The starting design is an 87-residue minibinder that lays its second and third helices against a mostly helical face of its target, an HPt domain-containing protein from Paraperlucidibaca.

Target sequence: MSNEIDLENDEEWLALVAGFRTHFWQTRVPELLTAWAEARELPQASWPADLKRSIHGIAGSAGLIGYDSLGSEARKVDRMWDVSTLSSEELMQGIEHLVECIVKVAGEQD

Starting design: LSRRARELIERLISEINRFPPGFDKLLSRLARVVAKIVRKIKDPKAKRRAYEKAADHYIIFVGKTEEEAEGLQKIFDKYRDEILAQN

Structure prediction before any mutation:
């Protein structure tokens, strides 16, 4: 019978996942940080849709590359955003906390 | 890997690169993963699961909008059966 590969341990698969991790740090994180830096200077009504989408993207992707805690924190913010009774200040604090977690993990990559 | 398999994988890569473009290193690595699935997995159900896992990972990391994710999904689906019939 054929030898079925274990994709999770396959060298080409692991190289692809490492590429996704690099993309996360080189693209996803800077996009969030830039979007938040601009949005936090504005009333929430003026925040771009890109900010929510960036947080949602991190919520979906971070766990797949080994950053379960970041994924969990991003999902909390994503859900906070959908709650109609949440104040702008509570949402801003949630986003600031997520950004702090991202920066902390980034410092640990060295 | 057969010439037809290489050709189909190249078509897949070309189409997903258009939507959205600019992920050259990821595309090269994805192509190698798909080629390995075709060459090394014989069980049709396992082949399909591996292909769909690779597609899902790419879509999650690259598709930033619902429209992008749906477009990428359609492209992966378009080529799936023909690619996986190789070898």
């Amino acid at each position: 019978m054929s030898n079925e590969i274990d994709l999770e341990n396959d060298e080409e698969w692991l190289a692809l996942v490492a590429g996704f991790r690099t993309h996360f740090w080189q693209t996803r994180v800077p996009e969030l940080l830039t979007a938040w830096a601009e949005a936090r200077e504005l009333p929430q009504a003026s925040w771009p849709a890109d900010l929510k989408r960036s947080i949602h993207g991190i919520a979906g992707s971070a766990g797949l590359i080994g950053y379960d805690s970041l994924g969990s924190e991003a999902r909390k913010v994503d859900r906070m955003w959908d709650v109609s009774t949440l104040s702008s200040e509570e949402l801003m604090q949630g986003i600031e906390h997520l950004v702090e977690c991202i920066v902390k993990v980034a410092g640990e990559q060295d | 890997l057969s010439r037809r398999a290489r050709e189909l994988i190249e078509r897949l890569i070309s189409e997903i690169n258009r939507f959205p473009p600019g992920f050259d290193k990821l595309l090269s690595r994805l192509a190698r993963v798909v080629a390995k699935i075709v060459r090394k997995i014989k069980d049709p159900k396992a082949k399909r699961r591996a292909y769909e896992k690779a597609a899902d990972h790419y879509i999650i990391f690259v598709g930033k909008t619902e429209e992008e994710a749906e477009g990428l999904q359609k492209i992966f689906d378009k080529y799936r059966d023909e690619i996986l019939a190789q070898n």

All structures and effects of substitutions described here are computed, not measured.

The binder's second helix runs along target Ile5, Glu12, Leu16 and Gly19. Its third helix covers target Trp13, Phe20, Leu64 and Ile65, and its backbone hydrogen-bonds to target Arg28. Binder lysines form salt bridges with target Glu8, Asp10 and Glu31. Each candidate carries substitutions in the best binder so far, called the reference, and is compared with it.

The first candidate combines R29M and F61R. Arg29, in the second helix, rests on target Ala15 and Leu16 and hydrogen-bonds to the Ala15 backbone. Phe61, in the third, sits among target Phe20, Ser61, Leu64 and Ile65. For predicted binding, the pair is highly detrimental. No reliable pose emerges. A charge in that largely nonpolar pocket is a plausible cause, though losing Arg29 may also matter.

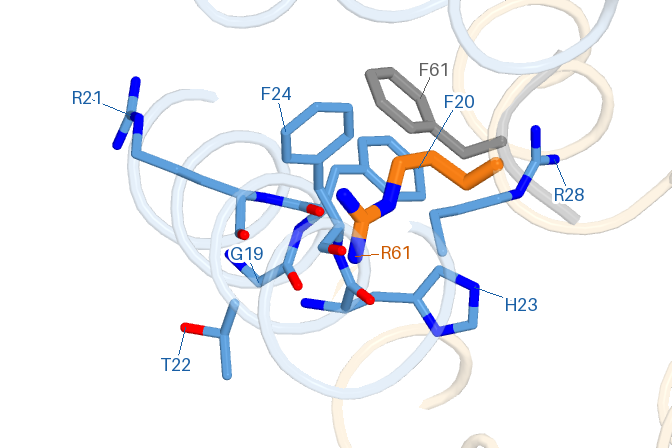
F61R overlaid on the reference pose near target Phe20, Phe24 and Arg28, with the old side chain gray, the new one orange and target residues blue. Here and below, any dashes link polar atoms that lie close in one sampled model; only those that persist from model to model count as bonds in the text.

The next candidate carries F23H, L26A and V62L. The loop residue Phe23 touches target His23, Leu26 in the second helix covers target Gly19 and Phe20, and Val62 grazes target Arg28. This variant is predicted to associate far less readily than the reference. Leu62 reaches target Phe20 and His23, but the new histidine finds no lasting partner and Ala26 only brushes target Leu16. The lost packing probably outweighs the gain.

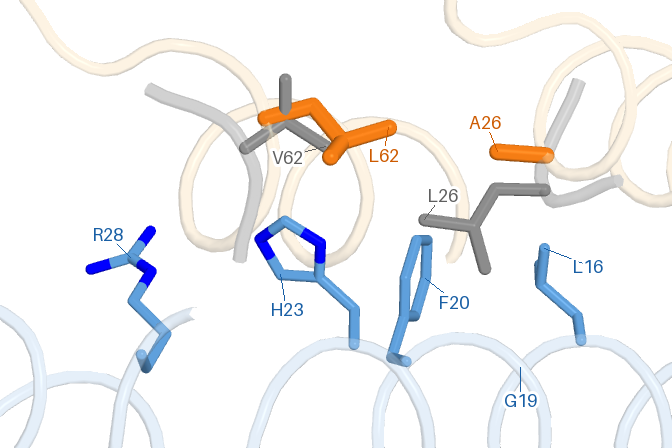
L26A and V62L with target Leu16, Gly19, Phe20, His23 and Arg28.

V33F and K36V alter the second helix, where Val33 meets target Glu12, Trp13 and Leu16, and Lys36 touches target Ile5 and Glu12 while pairing with Asp10. Predicted binding holds. Phe33 additionally reaches target Leu7, whereas Val36 keeps only target Glu12, so added packing may offset the lost salt bridge. As with any tie, the reference stays.

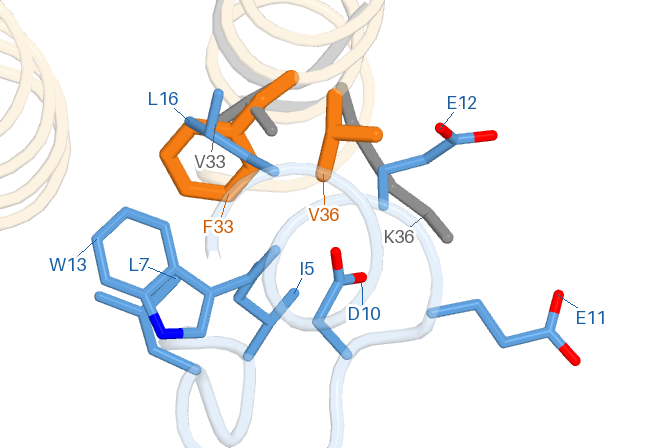
V33F and K36V with target Leu7, Asp10, Glu12 and Trp13.

P20L changes a loop proline with no regular target contact, and F61L replaces the ring in the pocket beside target Phe20. Modelled association is favored over the reference. Leu20 stays off the target. Leu61 preserves the pocket contacts, and new backbone hydrogen bonds link it to target His23 and binder Gly63 to target Arg28. A smaller side chain may let the helix end settle closer, although P20L could contribute. Both substitutions are carried forward.

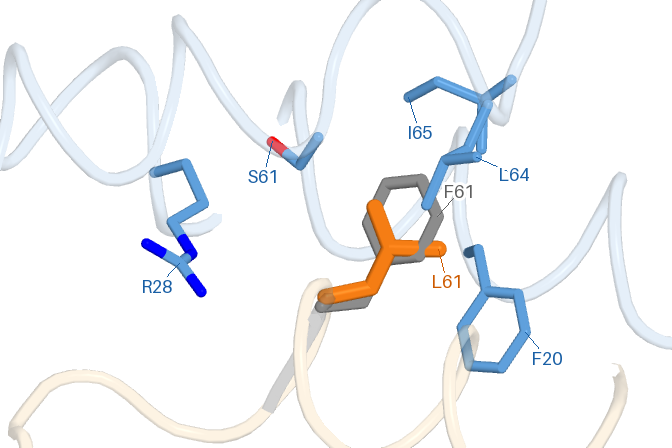
F61L among target Phe20, Arg28, Ser61, Leu64 and Ile65.

K53R, I60D and V62G all fall in the third helix. Lys53 pairs with target Glu8 and lies against Trp13. Ile60 contacts target Ser61 and Leu64, and Val62 skims target Phe20, His23 and Arg28. The set is predicted to be very harmful to binding, and the binder cannot be placed with confidence. Aspartate beside a leucine and glycine in a helix are both potential liabilities, but the arginine cannot be cleared either.

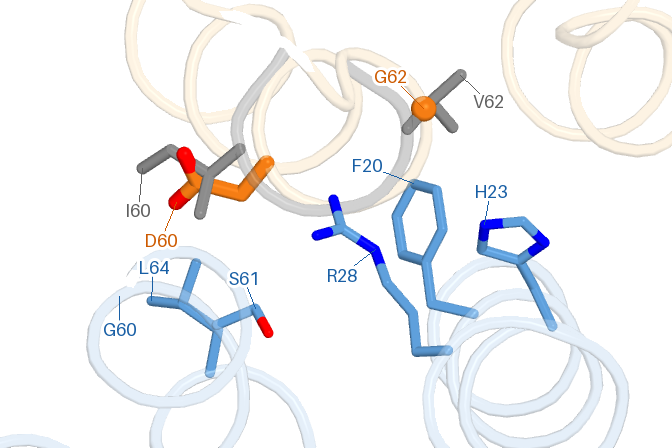
I60D and V62G overlaid on the reference pose near target Phe20, Arg28, Ser61 and Leu64.

Another candidate pairs K53R with T65I, at a loop threonine that rests against target Arg53. It is expected to associate much less readily than the reference, and again no dependable pose results. Suspicion falls on the shared K53R, whose broader tip may fit poorly by target Glu8 and Trp13, but neither candidate isolates it.

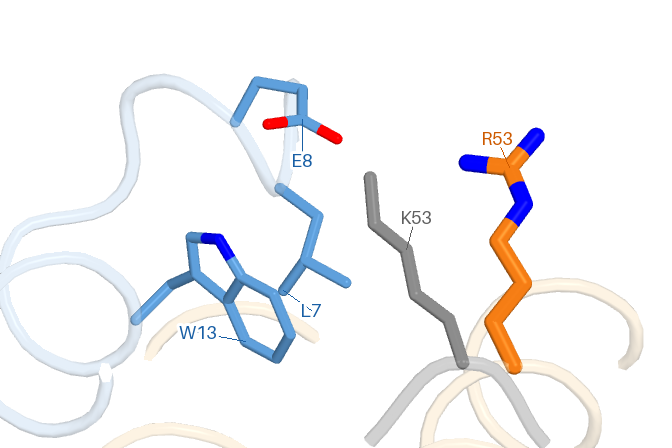
K53R overlaid on the reference pose near target Leu7, Glu8 and Trp13.

L26I, S28D and K40E span the second helix. Leu26 now covers target Gly19, Phe20 and His23, Ser28 has no persistent partner, and Lys40 leans on target Ile5. Computed binding is essentially unchanged. Ile26 retains target Gly19 and Phe20, Asp28 stays free, and Glu40 still meets target Ile5. Isoleucine seems an adequate stand-in for leucine, and the contact at position 40 appears not to depend on charge.

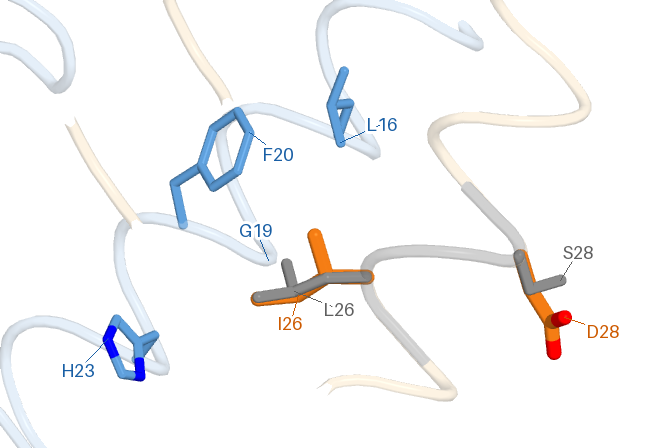
L26I and S28D with target Leu16, Gly19, Phe20 and His23.

D56H replaces a third-helix aspartate that makes no sustained contact with the target. For this binder, predicted association is favored over the reference. His56 settles against target Leu64, and binder Lys36 picks up target Ile5. A largely neutral ring probably suits the nonpolar leucine better than a carboxylate does. D56H joins the reference.

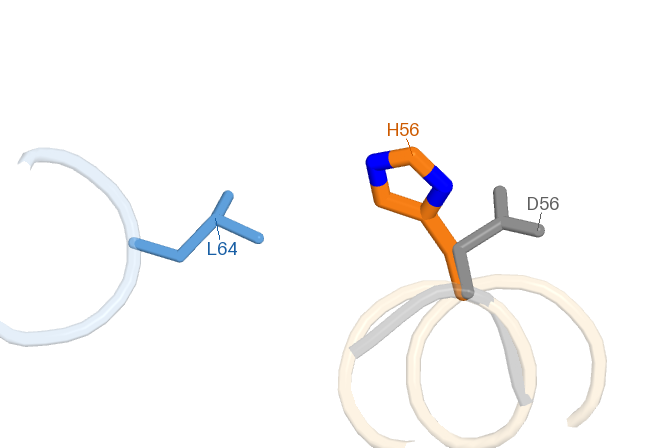
D56H beside target Leu64.

K40R exchanges one basic residue for another where the binder touches target Ile5. As far as predicted binding goes, it is neutral. Arg40 keeps that contact and adds a main-chain hydrogen bond to target Glu4, which may be worth little in a loop at the edge of the site.

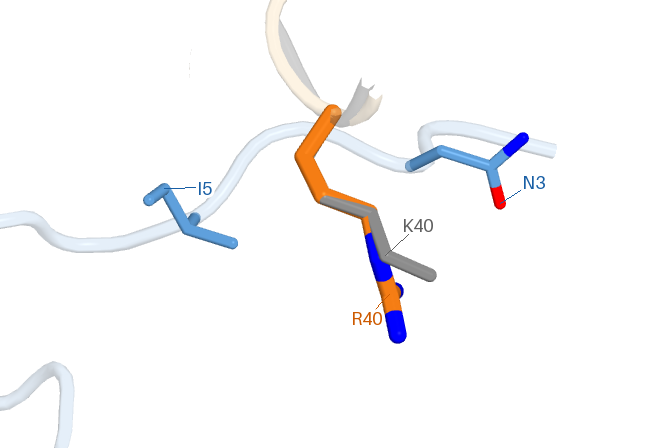
K40R with target Asn3 and Ile5.

L26P changes only the leucine over target Gly19, Phe20 and His23. The modelled variant associates far less readily than the reference. Pro26 touches target Phe20 alone, and binder Leu61 loses target Ser61 and Ile65. Proline has less reach and lacks the amide hydrogen used in helical bonding, so it may both thin the local packing and shift the neighboring helix.

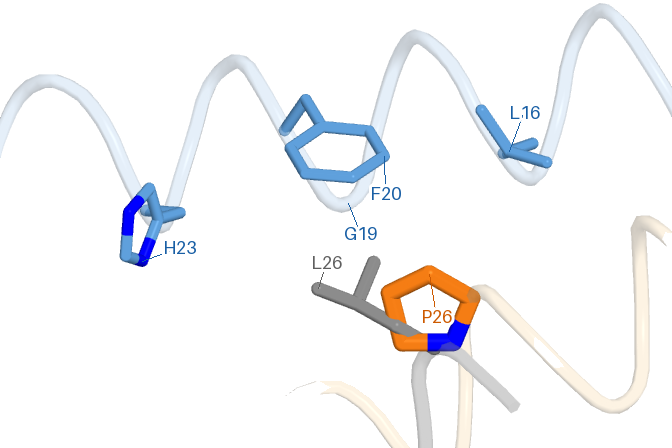
L26P with target Leu16, Gly19, Phe20 and His23.

R32A, A54S and H57Y come together. Arg32 lies against target Glu12, Ala54 just reaches target Trp13, and His57 spans target Trp13, Phe20 and Leu64. Binding is predicted to hold. These contacts all persist, and Tyr57 adds a hydrogen bond to the backbone of target Leu64. The site apparently accepts a larger ring, though the extra bond brings no net gain in this combination.

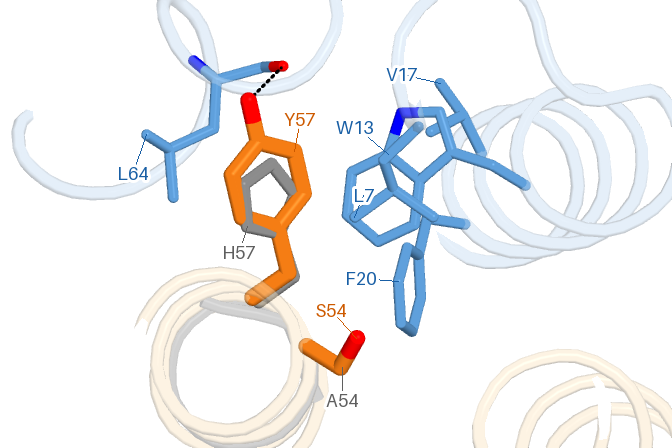
H57Y and A54S with target Trp13, Phe20 and Leu64.

The following candidate carries L26A, K42M and L61M. Both leucines contact target Phe20, and the loop backbone at Lys42 hydrogen-bonds to target Glu4. Computed association is strongly disfavored relative to the reference. Ala26 and Met42 make only glancing contacts, while Met61 remains in the pocket but loses target Leu64 and the bond to target His23. Binder Val33 also parts from target Leu16, and binder His57 from target Phe20. Given the earlier results at position 26, L26A is the likeliest cause.

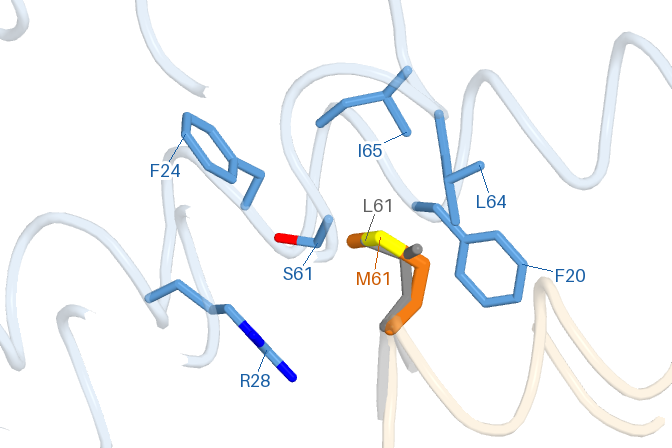
L61M among target Phe20, Phe24, Ser61, Leu64 and Ile65.

F23L, H57M and Y58F replace three aromatic residues: Phe23 at target His23, and His57 and Tyr58 around target Phe20. The predicted effect on binding is neutral. Met57 and Phe58 keep their predecessors' partners, suggesting that nonpolar bulk suffices there. Leu23 makes only faint contact, and binder His56 and Leu61 lose target Leu64, perhaps balanced by binder Arg29 reaching target Gly19.

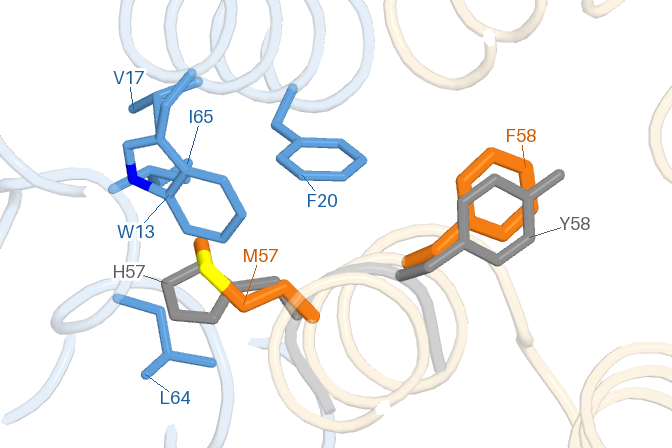
H57M and Y58F with target Trp13, Phe20 and Leu64.

F23Y, L26Y and H56W act on Phe23 and Leu26, which share target His23, and on His56, which touches target Leu64. This candidate is predicted to associate much less readily than the reference. It yields no trustworthy pose, so contacts cannot explain the result. Crowding by one or more of the larger rings is possible.

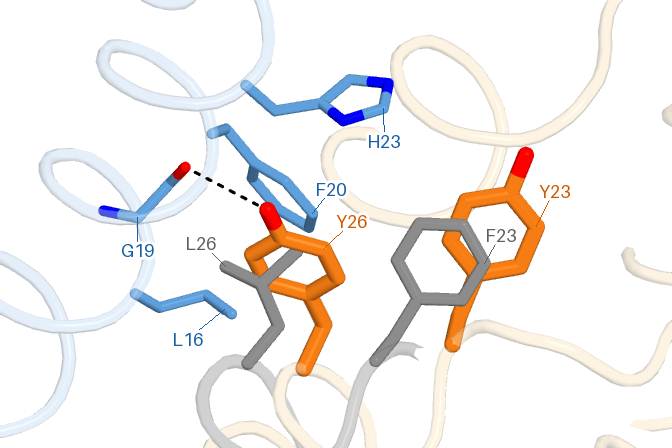
L26Y and F23Y overlaid on the reference pose near target Gly19, Phe20 and His23.

A46M lengthens a third-helix alanine that has no stable target partner. Modelled binding holds. Met46 finds no partner either, which probably explains why the added length makes little difference.

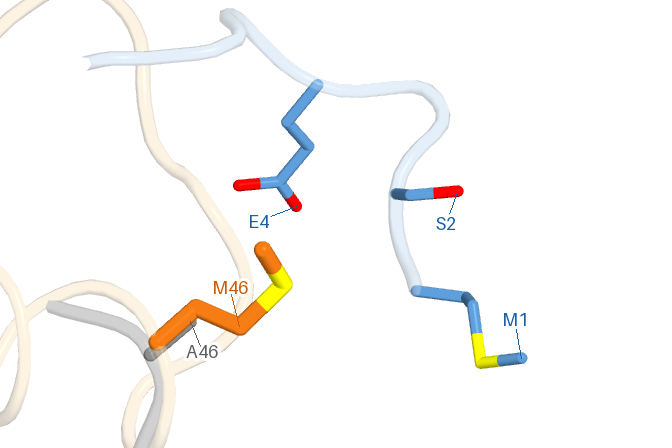
A46M with target Met1, Ser2 and Glu4.

F23H, K53H and L61M affect separate sites: Phe23 at target His23, Lys53 at target Glu8 and Trp13, and Leu61 in the pocket. Association is predicted to be favored over the reference. Binder His23 makes little contact, while His53 keeps target Trp13 and trades the salt bridge to target Glu8 for a hydrogen bond. Met61 gives up target Leu64 but reaches Phe24. With binder Leu26 present, the flexible methionine may fit deeper, although no substitution can claim the gain alone. All three enter the reference.

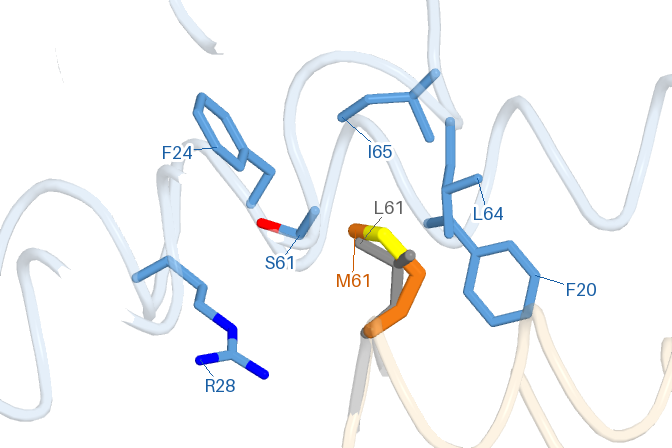
L61M with target Phe20, Phe24, Arg28, Ser61 and Ile65.

A54I enlarges the alanine that grazes target Trp13. For computed binding, the substitution is neutral. Ile54 now packs against that ring, and binder Lys36 gains target Glu12, but the contacts do not reveal why this brings no benefit.

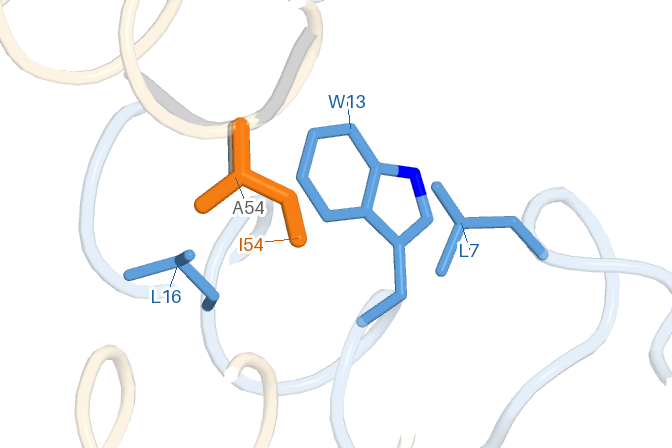
A54I with target Leu7, Trp13 and Leu16.

R32Y and M61E replace the arginine that now forms a salt bridge with target Glu12 and the methionine in the pocket. The variant is expected to associate far less readily than the reference, and its placement is uncertain. Since Arg32 gave way to alanine earlier without net cost, burying a charge at position 61 is the more likely problem, though the tyrosine could contribute.

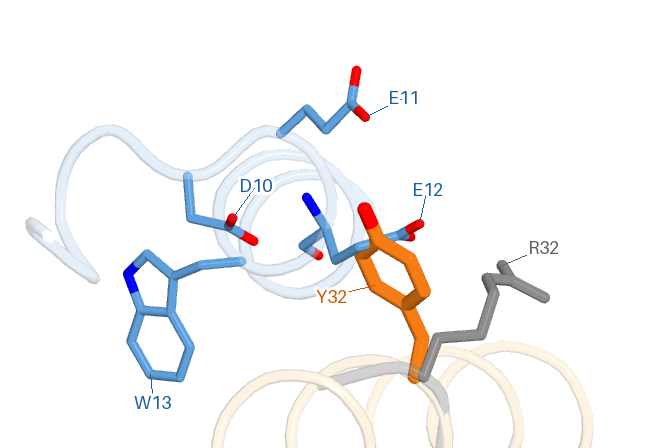
R32Y overlaid on the reference pose near target Asp10, Glu11, Glu12 and Trp13.

M61A shortens the side chain lying among target Phe20, Phe24, Ser61 and Ile65. Predicted binding worsens. Ala61 keeps the backbone hydrogen bonds to target His23 and Arg28, yet packs only against target Phe20. This single change suggests that filling the pocket matters in addition to those bonds.

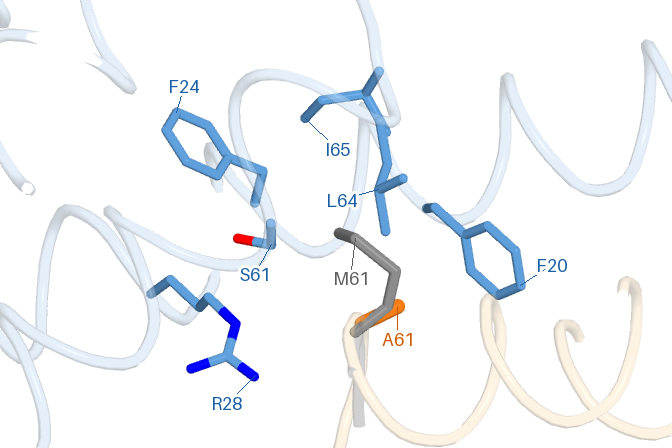
M61A among target Phe20, Phe24, Arg28, Ser61 and Ile65.

The best design overall differs from the start by P20L, F23H, K53H, D56H and F61M. Its interface is modelled with confidence, and its predicted binding is far better than that of the starting design.

Final design: LSRRARELIERLISEINRFLPGHDKLLSRLARVVAKIVRKIKDPKAKRRAYEHAAHHYIIMVGKTEEEAEGLQKIFDKYRDEILAQN

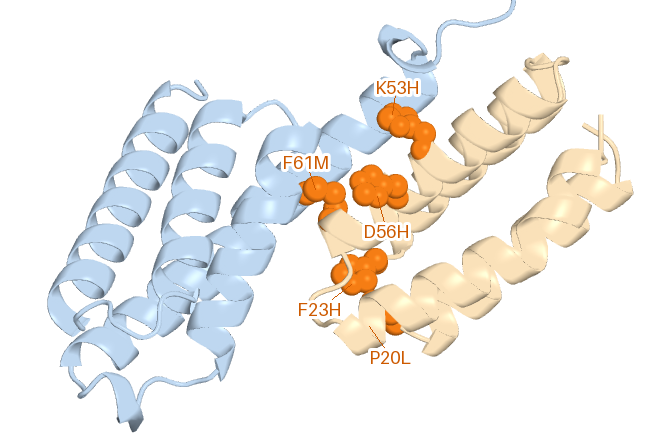
The final complex, with the target pale blue, the binder pale orange and the side chains that differ from the start as orange spheres.

The predictions favor a binder that covers the target's nonpolar surface from Trp13 and Leu16 through Phe20 to Leu64 and Ile65. The clearest demands fall on binder positions 26 and 61. Position 26 is best served by leucine or isoleucine lying over target Gly19 and Phe20. Position 61 calls for a sizeable nonpolar side chain, with leucine or methionine in the better designs, while the nearby backbone bonds to target His23 and Arg28.

Around this center, histidine is favored over aspartate at binder position 56, and histidine or lysine at 53 links target Glu8 and Trp13. Positions 33, 57 and 58 accept more than one nonpolar or aromatic side chain, and position 40 tolerates either charge. Extra contacts from positions 40 and 54 bring no predicted gain.

The plainest things to avoid are proline at 26 and alanine at 61. On the weaker evidence of combined substitutions, the predictions also disfavor a charge at 61, alanine or tyrosine at 26, and arginine at 53, and they give reason for caution with aspartate in place of binder Ile60.